The target is an immunity protein 35 domain-containing protein from Streptosporangiaceae.

Target sequence: MLTEPEARRLAEAEIARLCEEGRAYFDPEDTFVVSAMEECSIGWVYHYQSARYLRTGESTAALGGNAPILIGRRNGAILPTGTAYPIEHYIRDHEVSGE

Its site includes a helical face bearing E14, R17, L18, E21, G22 and Y25, the strand residues F32 and Y48, and two loop stretches, A62 to A67 and P80 to A84. The binder is an 83-residue miniprotein.

Starting binder sequence: MVELTEEAKNLIDIALKLIEGKPVSYKVLNSYRDEDGNLIVQVLAESGKVYEVKFLYDEDGLLEEVFIKELTEEEKQRVLAAQ

This is the structural model for those sequences.
């Protein structure tokens, strides 16, 4: 079983990877940071946002299509989510599948 | 031109609404897969702006993230000239 700080480190690593995959689509000096965390039965949900947006409020820096990162409590697996549904939908899907 | 799923069209609508500040219609100018298998879509919004949208997929083919940027005037003109 993970602790929240361990899960957070895993989420931050994933967010950094996504930042690099999307580097051409935003300010090269911007980064993505965790903006909120929610604990649920199966782990932790991490929301993330452009650090520039959080600092300045500029709407052009805001991330809008960023699916939250769900870290599983048992082993720190990144459990798939999306943007088509609320996060509760994806959590329920993983609870049903036994992840 | 790669045919867009309903999910992809919905995500483009959401991304455009966020970046433009209101719902806008758009026309797909181009869609193709990059060398990593990600979907790249270029759209002309009714505002006259041209955007490029990248759908990032993992190795299992599941959507990980959607990126969008407004093209510069130079990039826009190149995309429009290729029509």
């Amino acid at each position: 079983m993970l602790t929240e700080p361990e899960a957070r480190r895993l989420a931050e690593a994933e967010i950094a990877r996504l930042c690099e995959e999307g580097r051409a689509y935003f300010d090269p000096e911007d980064t993505f940071v965790v903006s909120a965390m929610e604990e649920c039965s199966i782990g932790w949900v991490y929301h993330y946002q452009s650090a520039r947006y959080l600092r300045t409020g500029e709407s052009t820096a805001a991330l809008g299509g960023n699916a939250p990162i769900l870290i599983g409590r048992r082993n720190g697996a990144i459990l798939p989510t999306g943007t088509a549904y609320p996060i509760e939908h994806y959590i329920r899907d993983h609870e049903v599948s036994g992840e | 031109m790669v045919e867009l799923t309903e999910e992809a069209k919905n995500l483009i609508d959401i991304a455009l609404k966020l970046i433009e500040g209101k719902p806008v219609s758009y026309k797909v100018l181009n869609s193709y897969r990059d060398e990593d298998g990600n979907l790249i879509v270029q759209v002309l919004a009714e505002s006259g702006k041209v955007y490029e949208v990248k759908f990032l997929y993992d190795e299992d083919g599941l959507l990980e993230e959607v990126f969008i940027k407004e093209l510069t005037e130079e990039e826009k003109q190149r995309v429009l000239a290729a029509q």

All structures and binding outcomes here are computed, not measured, and may be mistaken. Each variant is made from the baseline, the best design up to that point, and compared with it. Edits are always to the binder.

## E64Q and F67L

What happens when E64Q and F67L alter the binder's fourth strand together? Predicted binding is far weaker. In the baseline, E64 forms a salt bridge with target R17, while F67 rests against target E21, G22, Y25 and F32. The variant cannot be placed reliably on the target. Losing the charge, the aromatic ring or both could be responsible.

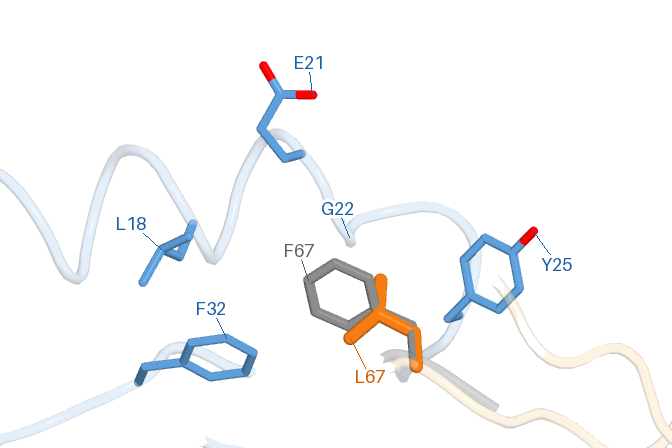
F67L is overlaid on the baseline pose near target E21, Y25 and F32, with the old side chain gray, the new one orange and target residues blue. Each close-up shows one of several predicted models, with close polar atoms joined by dashes; the discussion ignores those that don't recur across predictions.

## E65N

Does E65N, which puts a shorter, neutral side chain on the same strand, make a difference? It scores about level with the baseline and is not kept. Asparagine, like glutamate, hydrogen bonds to target Y48 and lies against target N66, so these contacts apparently need no charge. Binder L18 also picks up a contact with target L63, to no evident benefit.

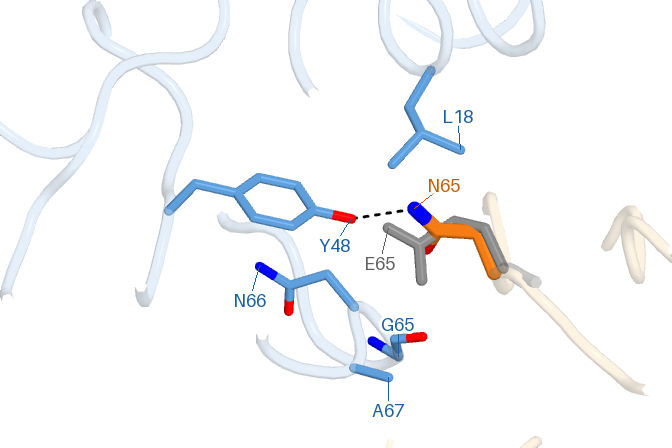
E65N is shown with target Y48, G65 and N66.

## E52D and L63F

How does the binder fare with E52D in its third strand and L63F in a loop? This variant scores below the baseline, and its pose is uncertain. Beforehand, E52 leans on target Y25 and hydrogen bonds to it, while L63 only grazes target T81. Aspartate may fall short of the tyrosine, or phenylalanine may crowd the loop.

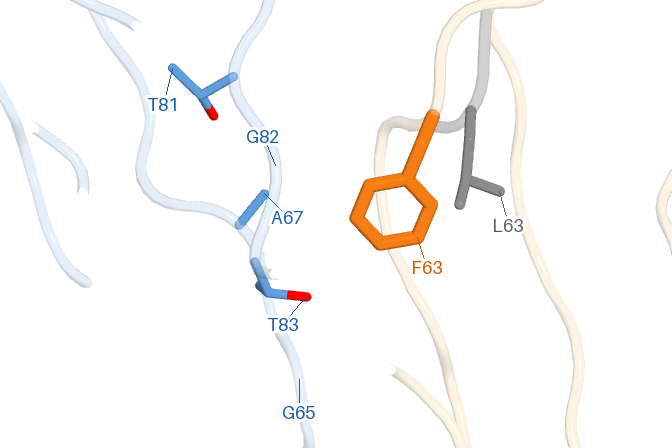
L63F appears beside target A67, T81 and T83.

## I68K

What does I68K do by adding a positive charge to the fourth strand? It makes predicted binding much weaker, leaving no dependable pose. I68 only brushes target Y25, so its contacts explain little. Isoleucine's branched, nonpolar side chain suits strands and may help hold this one in shape.

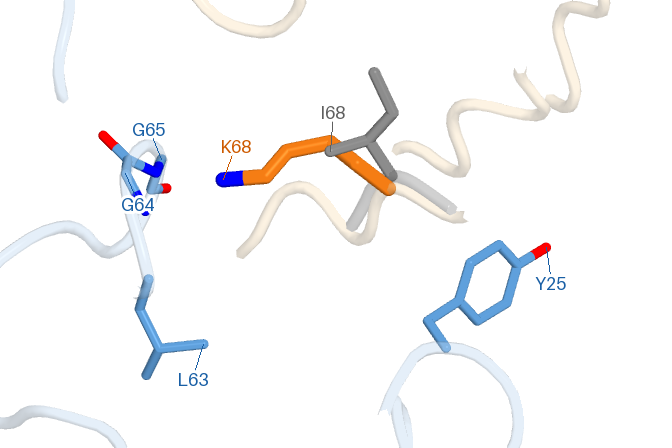
I68K is overlaid on the baseline pose near target Y25, L63 and G64.

## E52R and E64G

Suppose E52R and E64G replace two acidic strand residues: what follows? The variant falls far below the baseline, with no trustworthy placement. Arginine may disturb the hydrogen bond that E52 makes with target Y25. Glycine relieves E64's like-charge approach to target E14, but it cannot pair with target R17 or cover target L18, and it tends to loosen strands. Either edit could account for the loss.

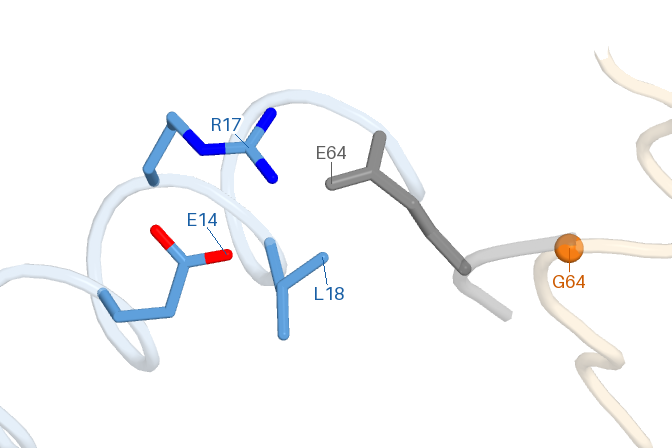
E64G is shown with target E14, R17 and L18.

## L63I

Can L63I, which moves a side-chain branch closer to the backbone, change the outcome? Predicted binding becomes far stronger, and this variant is the new baseline. Leucine grazes target T81, whereas isoleucine lightly touches target A67, T81, G82 and T83. In the binder's first helix, E7 now settles against target A84 and hydrogen bonds to its backbone and to target T83. Since isoleucine's own contacts are slight, the gain may come from better seating of the binder as a whole.

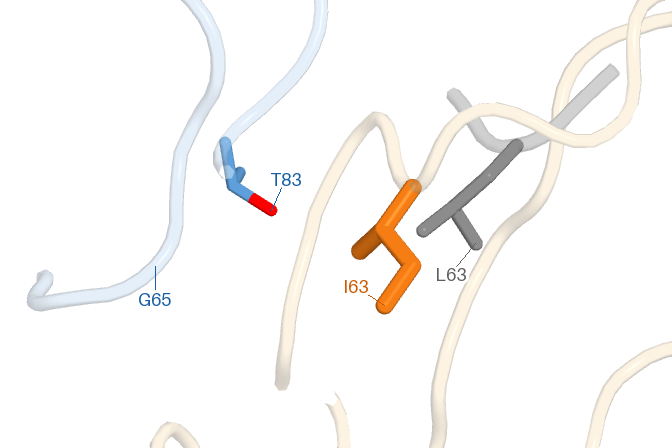
L63I appears beside target G65 and T83.

## F67S

What if F67S puts a small polar side chain on the fourth strand? The result scores far below the baseline and has no reliable pose. Phenylalanine spans target E21, G22, Y25 and F32. A broad ring plausibly suits this patch, where a glycine leaves room beside two aromatic residues, and serine could cover little of it.

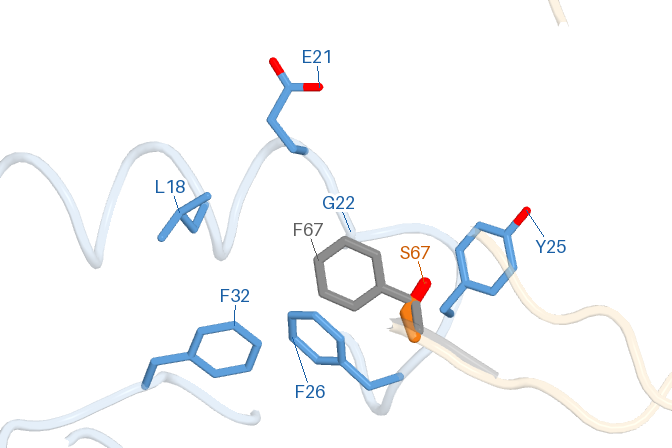
F67S is overlaid on the baseline pose among target E21, G22, Y25 and F32.

## L62R

How does the binder's loop respond to L62R? Binding is predicted to be much weaker. Leucine sits against target P80, T81 and G82, while arginine only skims P80 and T81. The proline ring and neighboring backbone seem better matched by a compact nonpolar group than by a long charged one, which is costly to take out of water.

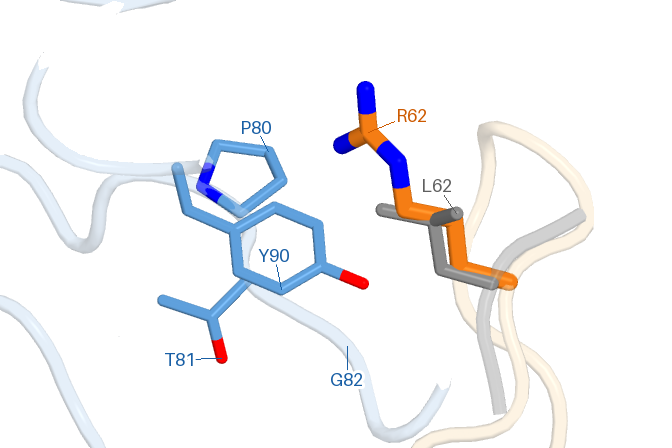
L62R is shown with target P80, T81, G82 and Y90.

## L56H and E65Q

Where do L56H in the third strand and E65Q in the fourth leave the design? They put it far below the baseline, with its placement unresolved. L56 normally lies against target E21, and E65 contacts target Y48 and N66, hydrogen bonding to the tyrosine. Neutral asparagine is tolerated at position 65 in the starting design, which casts suspicion on the more polar ring at 56, though this pair cannot settle the matter.

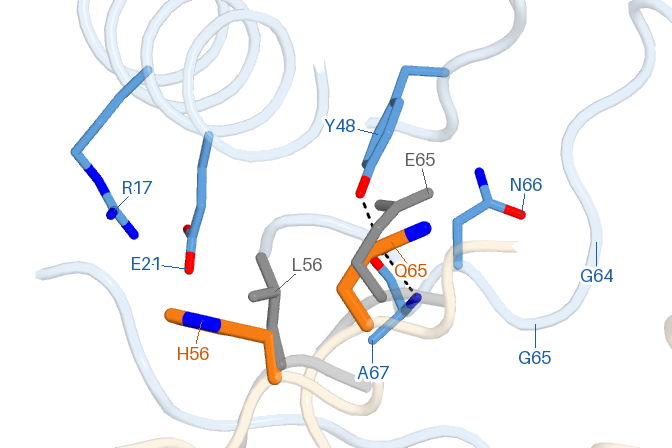
L56H and E65Q appear with target E21, Y48 and N66.

## E7L and L18M

What comes of editing the first helix with E7L and L18M? Predicted binding is far weaker, and no convincing pose emerges. Leucine cannot reproduce E7's side-chain hydrogen bonds to target T83 and A84. Binder L18 rests on target A62 and hydrogen bonds through its own backbone to target S59. Methionine could keep that bond but might fit differently, so neither edit can be singled out.

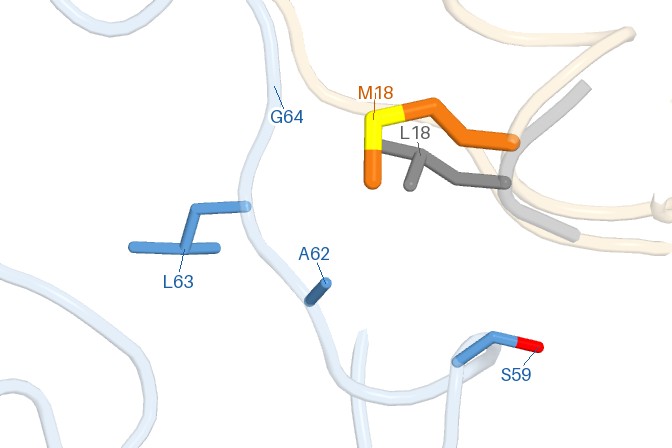
Binder L18M is shown near target S59, A62 and L63.

## E65D

Does it matter if E65D shortens this strand residue while keeping its charge? The variant scores above the baseline, so E65D is carried forward with L63I. Aspartate retains the hydrogen bond to target Y48 and the contacts with target Y48 and N66. Nearby, binder E64 gains contact with target L18, while binder L62 loses target G82.

A shorter reach may let the strand settle more snugly. Similarly sized asparagine brings no gain, so charge may contribute too, although that comparison uses a different baseline.

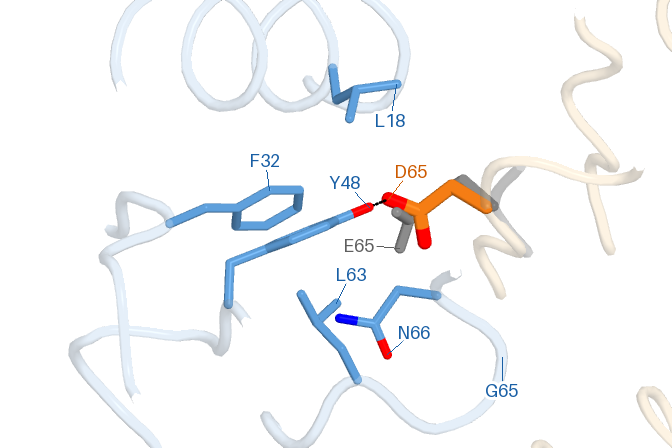
E65D appears beside target F32, Y48 and N66.

## I68F

How does a larger nonpolar residue, introduced by I68F, suit the fourth strand? Modelled binding is much weaker. Both side chains merely brush target Y25, but binder I14 loses its contact with target G64. The ring may shift the binder's helix relative to its sheet. With lysine also faring poorly, isoleucine's shape seems to matter beyond its nonpolar character.

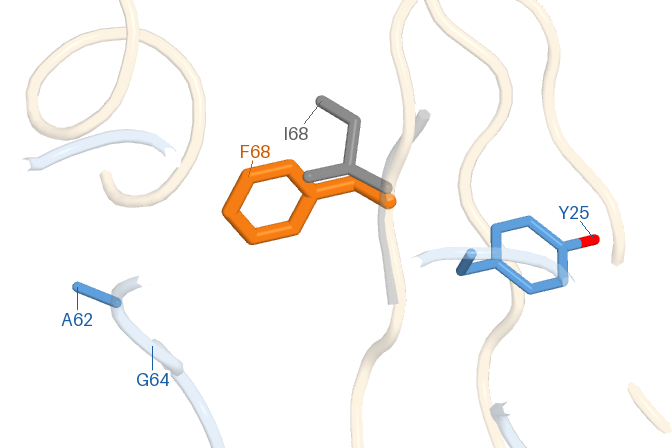
I68F is shown with target Y25, A62 and G64.

## L56S

What is the effect of L56S alone in the third strand? The design drops far below the baseline and cannot be positioned with confidence. Leucine lies against target E21, whose charged tip sits on a nonpolar stem. Serine is probably too small and polar to cover that stem. A preference for nonpolar contact would also fit the variant containing L56H.

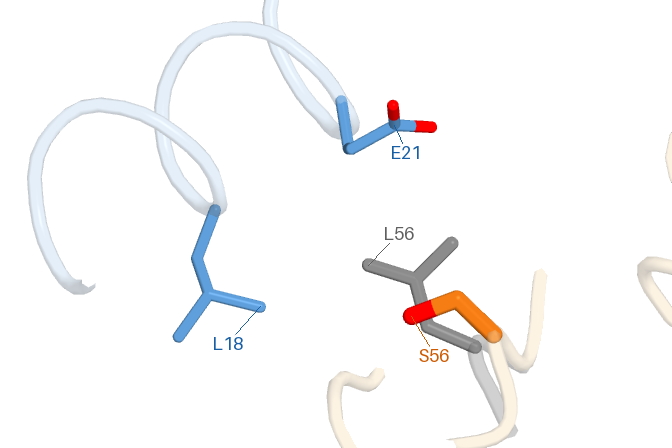
L56S is overlaid on the baseline pose beside target L18 and E21.

## D58N and D60K

What happens when D58N and D60K make the binder's loop less acidic? Predicted binding is stronger, and both edits join L63I and E65D in the baseline. The two aspartates hardly reach the target. Now N58 hydrogen bonds to the backbone of target T81, and K60 rests on target P80. Binder E59 also meets P80, while binder L62 trades that proline for target G82 and Y90.

Asparagine can donate a hydrogen bond where aspartate cannot, and lysine offers a long carbon chain to the proline. Both are plausible benefits, but the gain belongs to the pair.

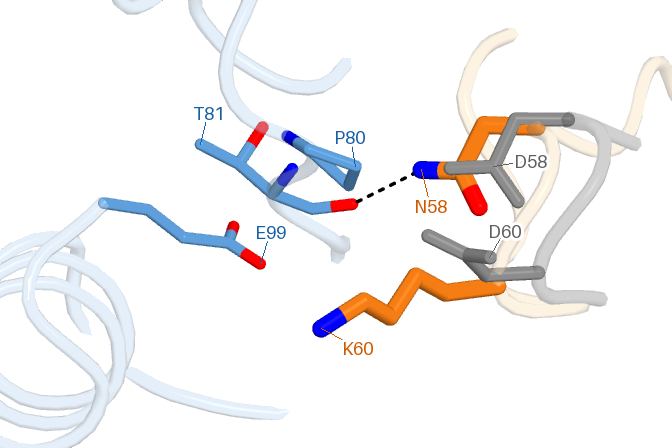
D58N and D60K appear with target P80, T81 and E99.

## I14F and I63P

How do I14F in the first helix and I63P in the loop work out together? They score far below the baseline. Position 14 still meets target G64, and position 63 keeps its light contacts. The losses lie elsewhere: binder L18's backbone hydrogen bond to target S59, binder L62's contact with target G82, and binder D65's packing against target Y48. A bulkier helix residue or proline's constrained backbone could each shift the fit.

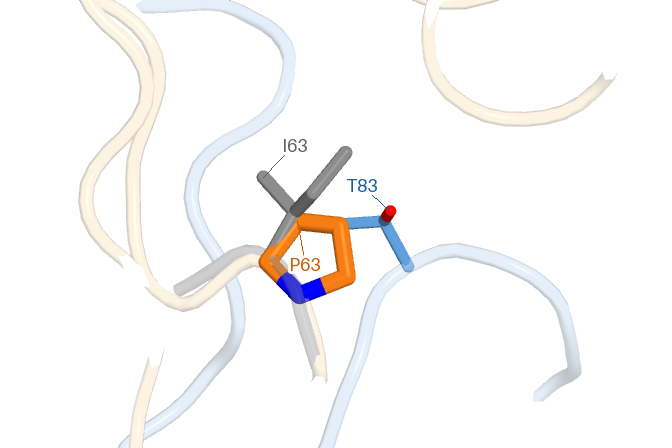
I63P is shown beside target T83.

## E7R

What does reversing a helix charge with E7R bring? Expected binding is far weaker, with no settled pose. Glutamate hydrogen bonds to target T83 and the backbone of target A84. Arginine is longer and its side chain donates hydrogen bonds, so this loop probably prefers an acceptor. That reading also fits the variant containing E7L.

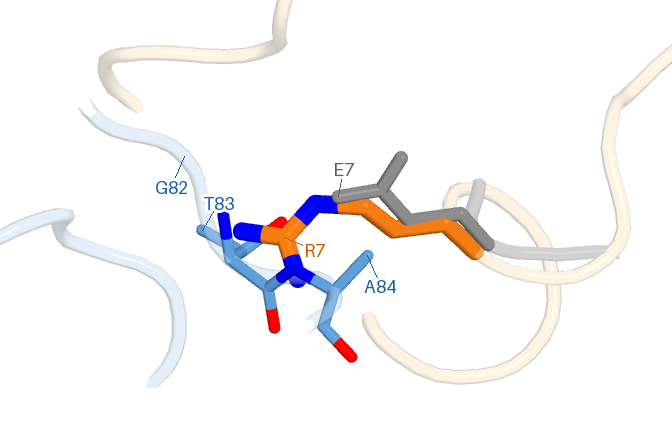
E7R is overlaid on the baseline pose near target G82, T83 and A84.

## K54I

How does the third strand take K54I, an exchange of charge for nonpolar bulk? The variant scores far below the baseline, and its position on the target is unclear. K54 forms a salt bridge with target E21, hydrogen bonds to that residue's backbone and lies along target Y25. Isoleucine lacks both the reach and the charged tip, which likely explains the loss.

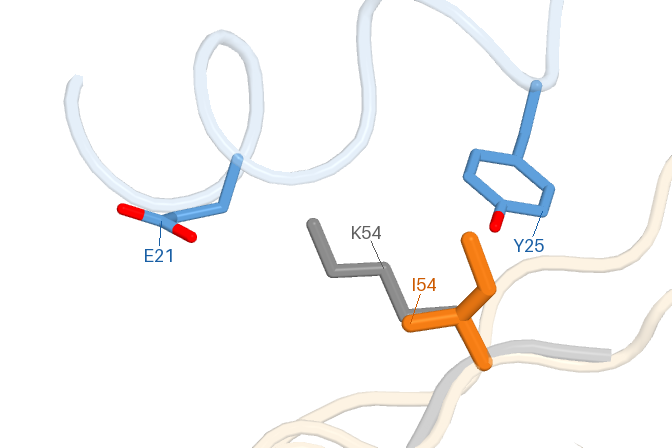
K54I is overlaid on the baseline pose beside target E21 and Y25.

## The resulting design and what the target favors

The best design in the series carries D58N, D60K, L63I and E65D. It scores far above the start, and its interface is predicted with confidence.

Final binder sequence: MVELTEEAKNLIDIALKLIEGKPVSYKVLNSYRDEDGNLIVQVLAESGKVYEVKFLYNEKGLIEDVFIKELTEEEKQRVLAAQ

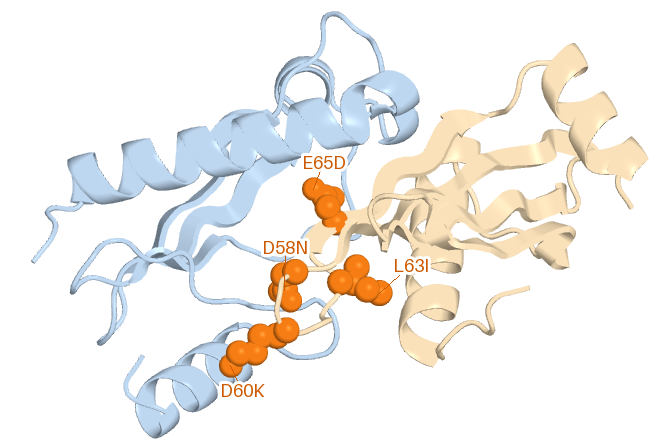
The whole final complex shows the target in pale blue and the binder in pale orange, with side chains that differ from the start as orange spheres.

Against the target's helical face, the predictions favor an aromatic ring at binder position 67, a nonpolar side chain at 56 and a lysine at 54 that reaches target E21. Binder E52 and E64 add polar contacts with target Y25 and R17, though their importance rests on paired edits. At position 65, a short acid that hydrogen bonds to target Y48 does best.

Along the target's P80 to A84 loop, the predictions favor a hydrogen-bond acceptor at binder position 7, leucine at 62, isoleucine at 63, and the pairing of asparagine at 58 with lysine at 60.

They argue against small polar residues at binder positions 56 and 67, arginine at 7 or 62, and isoleucine at 54. They also disfavor lysine or phenylalanine in place of binder I68, whose shape appears to matter even though it scarcely meets the target.